Client: What is the target, and where does the binder sit on it?

Consultant: The target is the epsilon subunit of ATP synthase F1, or possibly one domain of it. The binder, a nanobody, is modelled against a hydrophobic patch of strands with charged residues around it. Every structure here is predicted, and every verdict on binding is computed from those structures rather than measured.

Client: Here is the target sequence: MLVNIINLEKIIYSDETDEAVLPGREGQLTILPHHAPLITLLKKGKIKLRKKGEERLFEIDEGILEVNPKEVNILVTLPANAAH

And the starting nanobody: EVQLVESGGRLVRTGGSLRLSCAASGFTFSTRLMGWFRQAPGKEREVVAAIPSSGSLGWHADFVKGRFTISRDNAKNTVYLQMNSLKPEDTAVYYCAASSKFYLDSPEYIEYWGQGTQVTVSS

Numbering sequentially along each chain, how do they meet?

Consultant: The binder's Leu33, Val47, Trp59 and Leu104 gather around target Ile39, whose backbone hydrogen-bonds to that of binder Phe102. In CDR2, Leu57 lies across neighbouring target strands, while Ser54 and Ser56 hydrogen-bond to target Glu62.

Client: Taking that nanobody as the parent sequence, what does leucine 104 to glutamate do in CDR3?

Consultant: Computed binding goes down sharply. Leu104 rests against target Pro37 and Ile39, and the mutant has no reliable pose. Burying a charge against those nonpolar residues is probably costly.

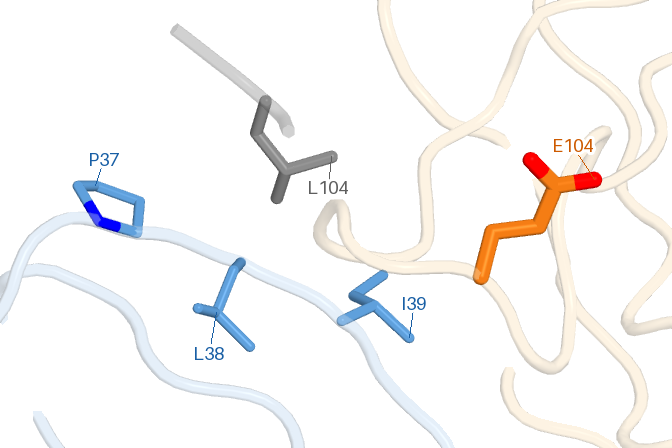
Leucine 104 to glutamate, overlaid on the parent sequence's pose near target Pro37, Leu38 and Ile39, with the old side chain gray, the new one orange and target residues blue. These views use one predicted model apiece and draw its polar contacts as dashes; some don't hold up in repeat predictions, and the text doesn't count them.

Client: And phenylalanine 102 to tryptophan, in the same loop?

Consultant: It is predicted to bind worse. Phe102 pairs its backbone with target Ile39, whereas the mutant cannot be placed with confidence. The larger ring may not fit where that pairing holds it.

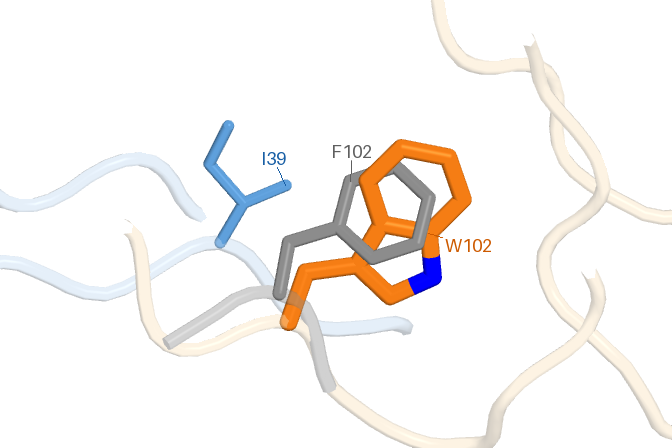
Phenylalanine 102 to tryptophan, beside target Ile39.

Client: What about phenylalanine 102 to leucine?

Consultant: That mutant is predicted to bind far worse, and its pose is also uncertain. Leucine can form the same backbone bond to target Ile39, so the loss suggests that the phenyl ring's shape matters too.

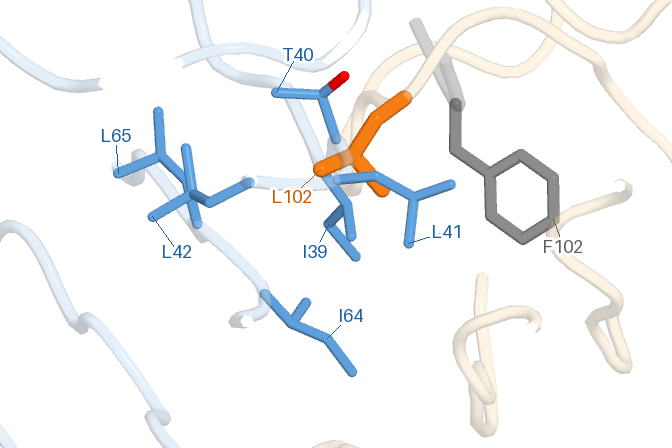
Phenylalanine 102 to leucine, overlaid on the parent sequence's pose near target Ile39, Leu41 and Ile64.

Client: In CDR1, how does arginine 32 to leucine fare?

Consultant: Computed binding goes up, and this becomes the parent sequence. Both side chains only graze target Leu41, though binder Leu104 gains contact with target Leu38. Local contacts explain little, but removing a positive charge near target Arg25 may help.

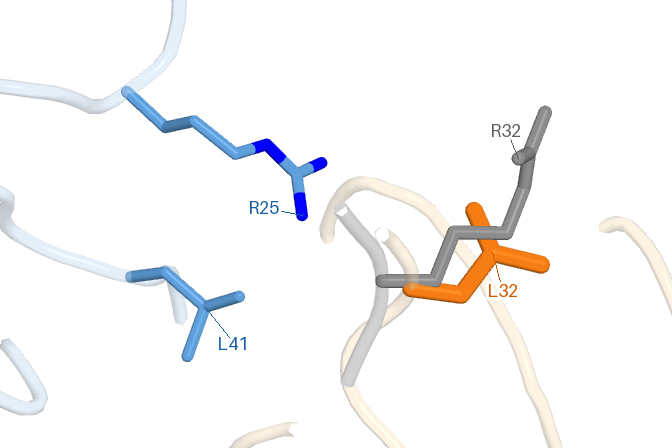
Arginine 32 to leucine, with target Arg25 and Leu41.

Client: What comes of serine 100 to threonine with lysine 101 to threonine, both in CDR3?

Consultant: The pair is predicted to bind better, and both edits are kept. In the parent sequence, Ser100 only brushes target Glu26 and Thr40, while Thr100 nestles against Glu26 and makes a backbone hydrogen bond to Thr40. Binder position 101 gives up a salt bridge to Glu26 but stays against Thr40, adding a hydrogen bond to it and contact with target Leu38. A close fit along this strand seems to outweigh the charge pair, though neither edit can be credited alone.

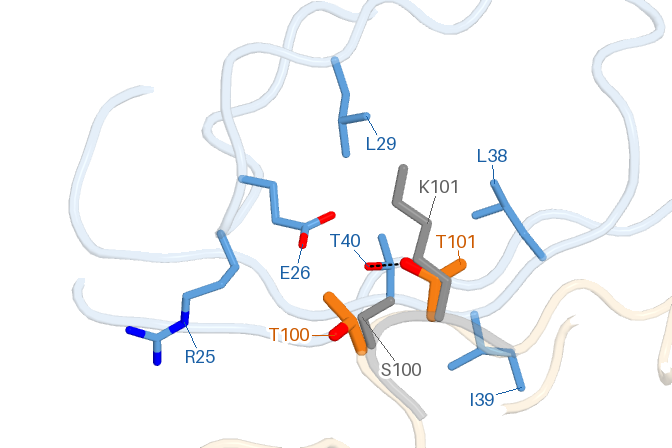
Serine 100 to threonine and lysine 101 to threonine, with target Glu26, Leu38 and Thr40.

Client: And proline 52 to asparagine with glycine 58 to threonine, in CDR2?

Consultant: Computed binding goes up, so both join the parent sequence. Asn52 lies against target Ile64 as proline does. Thr58 skims target Ile64 and Leu75, where glycine skims only Leu75, and binder Trp59 loses contact with Ile64. These small shifts do not explain the gain.

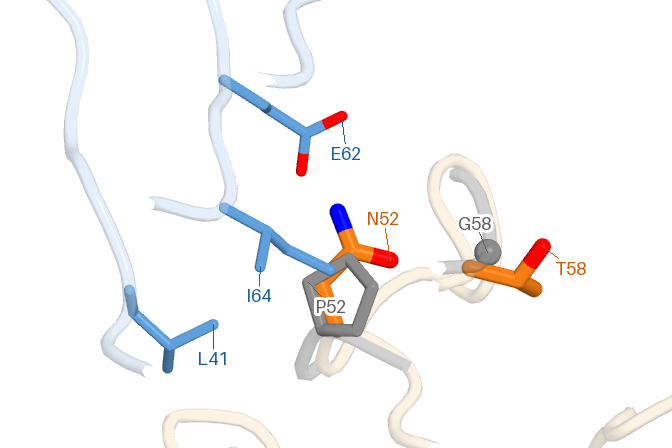
Proline 52 to asparagine and glycine 58 to threonine, with target Leu41, Glu62 and Ile64.

Client: How about serine 54 to valine in CDR2, plus aspartate 105 to valine in CDR3?

Consultant: This mutant is predicted to bind far worse, with no dependable pose. Ser54 hydrogen-bonds to target Glu62, which valine's side chain cannot do, and Asp105 leans on target Pro37. Either edit could be responsible.

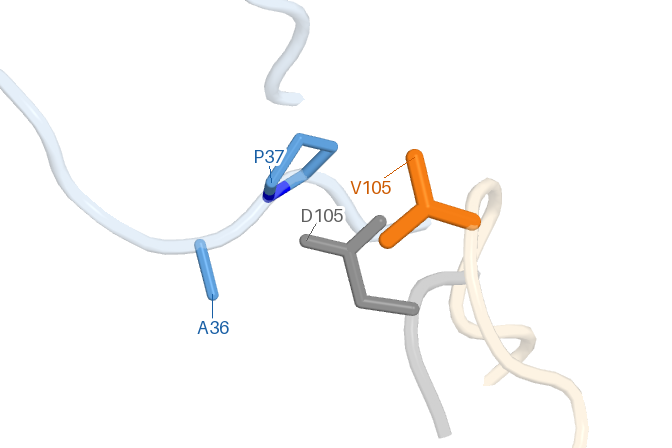
Aspartate 105 to valine, beside target Ala36 and Pro37.

Client: What does serine 53 to threonine do in CDR2?

Consultant: Computed binding is about unchanged, so the serine stays. Ser53 has no consistent contact, and threonine just reaches target Arg25 and Leu41. The extra methyl probably sits too near the rim to matter.

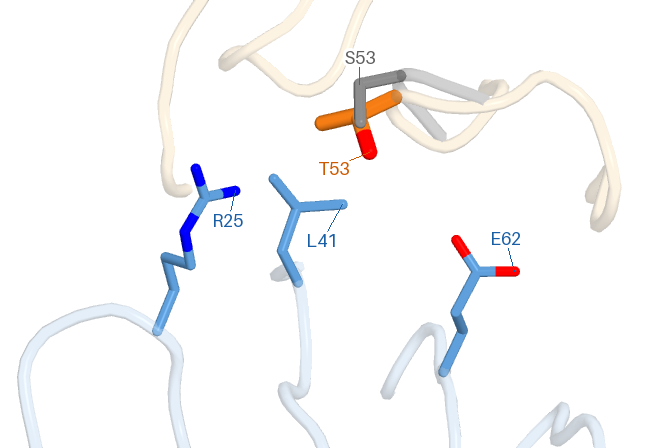
Serine 53 to threonine, with target Arg25, Leu41 and Glu62.

Client: And threonine 101 to isoleucine with leucine 104 to glycine, in CDR3?

Consultant: Computed binding goes down a long way. Ile101 still touches target Thr40 but loses the hydrogen bond and the contact with target Leu38. Gly104 keeps a backbone bond to target Pro37, yet leucine's packing across Pro37, Leu38 and Ile39 disappears, and binder Asp105 leaves Pro37. Backbone pairing apparently cannot make up for so much lost side-chain contact.

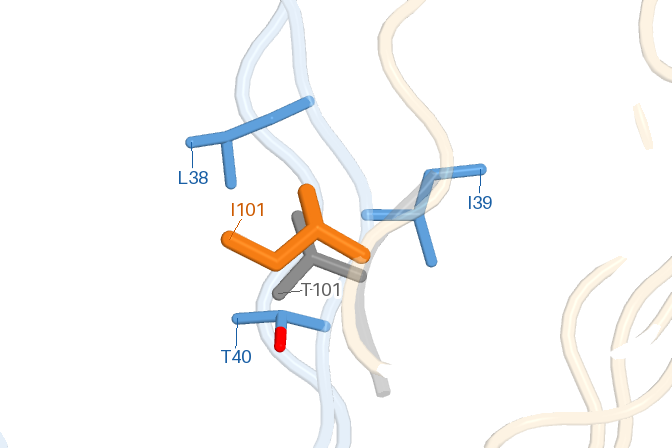
Threonine 101 to isoleucine, with target Leu38, Ile39 and Thr40.

Client: What of threonine 31 to aspartate in CDR1, together with phenylalanine 102 to aspartate?

Consultant: It is predicted to bind much worse, and no trustworthy pose emerges. Thr31 only grazes target Arg25 and Leu41, while Phe102 now packs against target Ile39 as well as pairing with its backbone. A charge at that hydrophobic spot is the likelier culprit, though the edits are not separated.

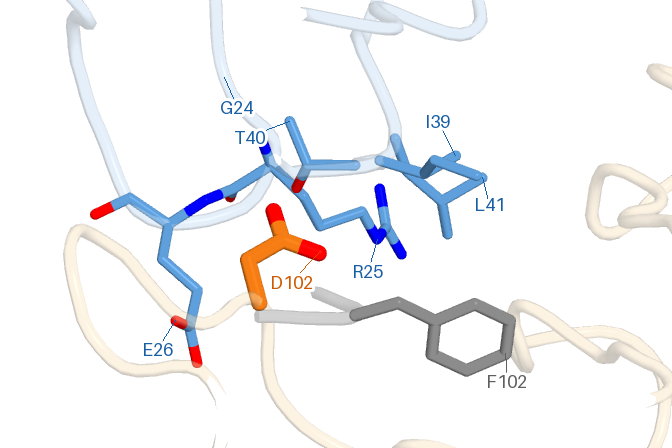
Phenylalanine 102 to aspartate, overlaid on the parent sequence's pose near target Glu26, Ile39 and Leu41.

Client: How does leucine 33 to isoleucine, in CDR1, do alongside phenylalanine 102 to leucine?

Consultant: Computed binding goes down steeply. The contacts do not show why: Ile33 keeps target Ile39 and Leu41 and adds Thr40, Leu102 keeps both interactions with Ile39, and binder Asn52 gains a hydrogen bond to target Glu62. Leu102 is suspect because it is also costly alone.

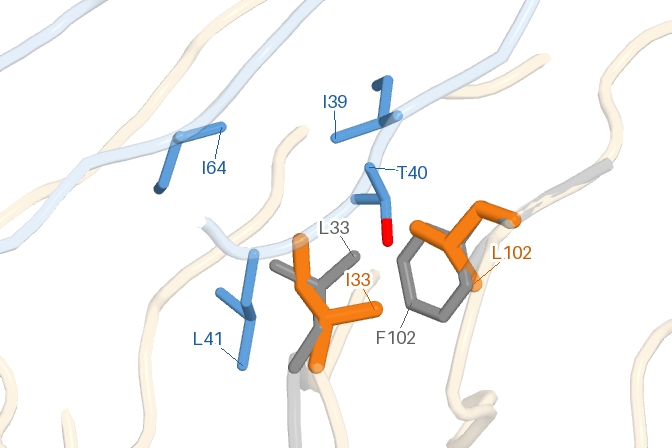
Leucine 33 to isoleucine and phenylalanine 102 to leucine, with target Ile39, Thr40 and Leu41.

Client: And leucine 33 to isoleucine with tyrosine 103 to histidine, a CDR3 edit?

Consultant: That combination is predicted to bind worse. Binder position 33 still meets target Ile39 and Leu41, and either ring at 103 hardly reaches target Pro37. Isoleucine's different branching may fit less well, but the unchanged contacts leave the cause open.

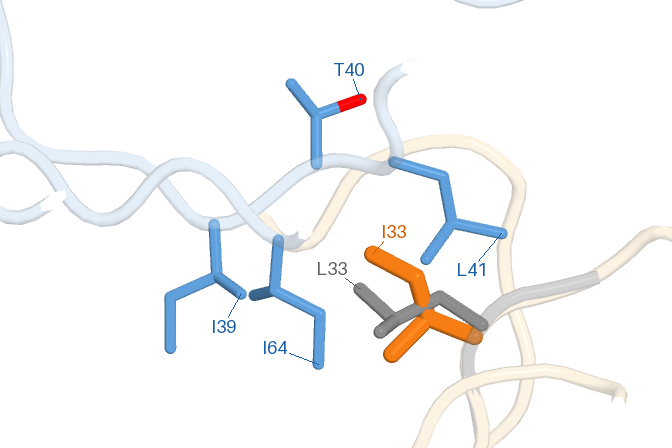
Leucine 33 to isoleucine, with target Ile39, Thr40, Leu41 and Ile64.

Client: What happens with leucine 104 to tryptophan?

Consultant: Computed binding goes down heavily. Tryptophan keeps leucine's contacts with target Pro37, Leu38 and Ile39 and extends to Glu66, Val67 and Asn68, while binder Tyr103 picks up Leu38. However, the backbone bond to Pro37 is lost, as is binder Asp105's contact there. The bulky ring probably pushes the loop out of position despite touching more of the target.

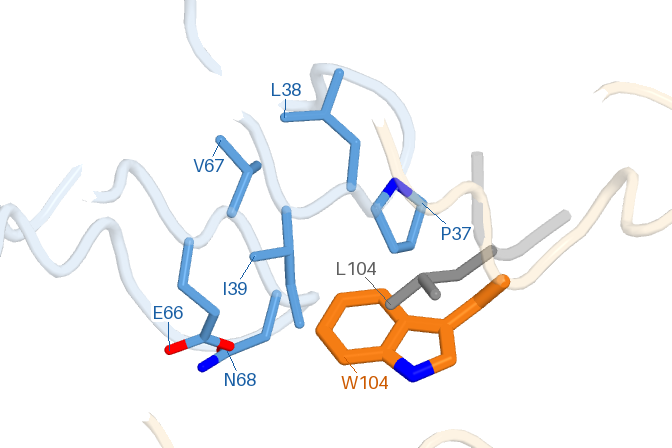
Leucine 104 to tryptophan, with target Pro37 to Ile39 and Glu66 to Asn68.

Client: Suppose leucine 33 to isoleucine is paired with threonine 101 to isoleucine?

Consultant: The mutant is predicted to bind worse. Ile33 adds target Thr40 to its contacts, and binder Asn52 gains a hydrogen bond to target Glu62. Ile101 still lies against target Leu38 and Thr40 but loses threonine's hydrogen bond. The missing hydroxyl is a plausible cause, though Ile33 may contribute.

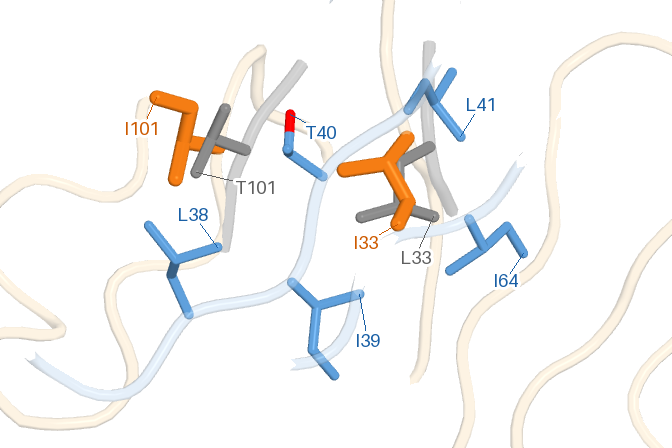
Leucine 33 to isoleucine and threonine 101 to isoleucine, with target Leu38 to Leu41.

Client: What about leucine 57 to isoleucine in CDR2, with threonine 100 to serine in CDR3?

Consultant: Computed binding holds about level, and the parent sequence stays. Ile57 covers the same target stretches as leucine, Glu62 to Ile64 and Leu75 to Thr77. Ser100 keeps the backbone bond to target Thr40 and trades packing against target Arg25 and Glu26 for a hydrogen bond to Glu26. Binder Asn52 also bonds to Glu62. These close substitutes seem tolerated, at least together.

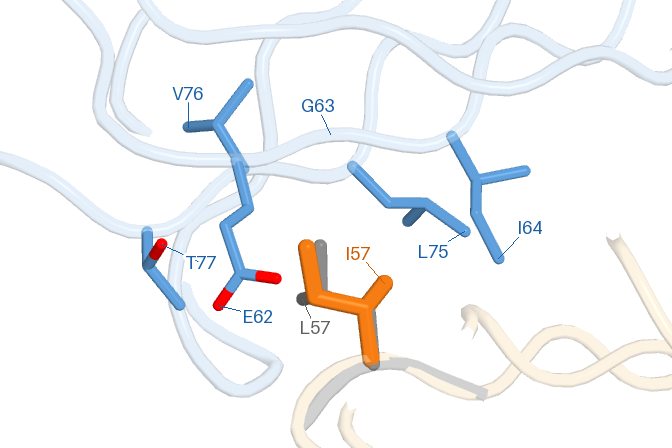
Leucine 57 to isoleucine, with target Glu62 to Ile64 and Leu75 to Thr77.

Client: And phenylalanine 102 to methionine with aspartate 105 to alanine?

Consultant: It is predicted to bind far worse. The original residues meet target Ile39 and Pro37 respectively, and the mutant has no convincing placement. Flexible methionine may be a poor stand-in for the ring, although Ala105 could share the blame.

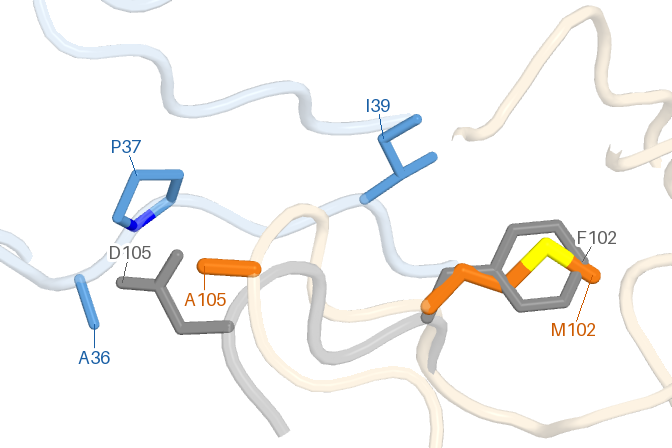
Phenylalanine 102 to methionine and aspartate 105 to alanine, with target Ala36, Pro37 and Ile39.

Client: In CDR2, what do serine 56 to glycine and threonine 58 to arginine do?

Consultant: Computed binding scarcely moves, and neither edit is kept. Gly56 loses serine's hydrogen bond to target Glu62, but binder Asn52 gains one, perhaps compensating. Arg58, like threonine, only skims target Ile64 and Leu75.

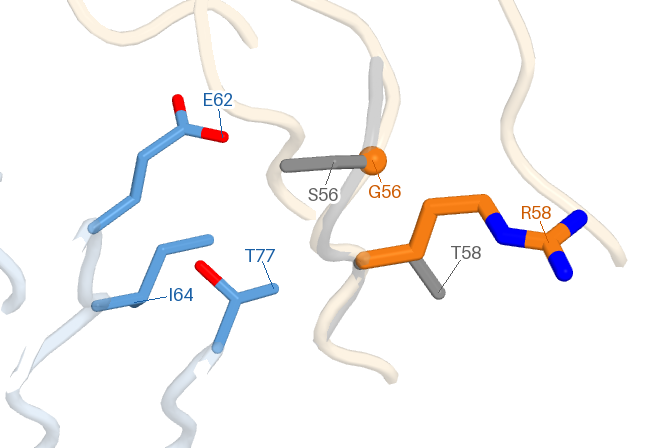
Serine 56 to glycine and threonine 58 to arginine, with target Glu62, Ile64 and Thr77.

Client: Which sequence ranks best overall?

Consultant: This one: EVQLVESGGRLVRTGGSLRLSCAASGFTFSTLLMGWFRQAPGKEREVVAAINSSGSLTWHADFVKGRFTISRDNAKNTVYLQMNSLKPEDTAVYYCAASTTFYLDSPEYIEYWGQGTQVTVSS

It carries Leu32, Asn52, Thr58, Thr100 and Thr101. It is predicted to bind far better than the starting nanobody, and its interface is modelled with confidence.

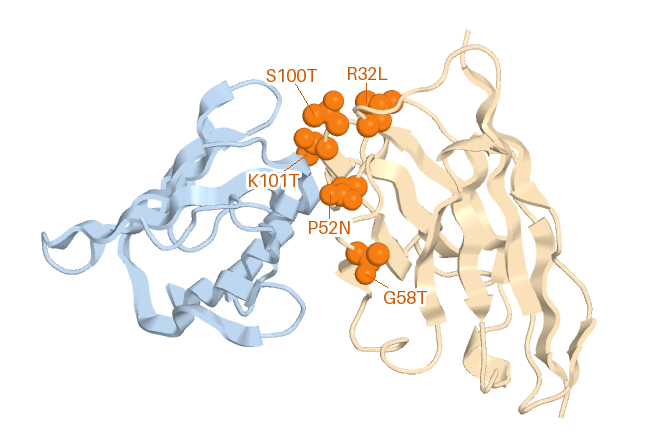
The whole final complex, with the target pale blue, the binder pale orange and side chains that differ from the start as orange spheres.

Client: So what does this target want from a binder?

Consultant: The predictions favor a closely fitted hydrophobic cluster around target Ile39, supplied by binder Leu33, Val47, Trp59, Phe102 and Leu104. Phenylalanine at 102 and leucine at 104 have the clearest support, and their backbones pair with target Ile39 and Pro37, where binder Asp105 also rests. Small hydroxyl-bearing residues suit positions 100 and 101, beside target Glu26 and Thr40. In CDR2, the models favor a branched hydrophobic residue at 57 and hydrogen-bond donors for target Glu62, such as Ser54 and Ser56. At binder position 32, leucine is preferred to arginine.

They disfavor charge or extra bulk at 104 and every replacement tried at 102. Mutants carrying Ile33, Ile101, Gly104, Val54 or a replacement for Asp105 are also predicted to bind worse, though only paired edits support those cautions. Binder positions 53, 56 and 58 appear more forgiving.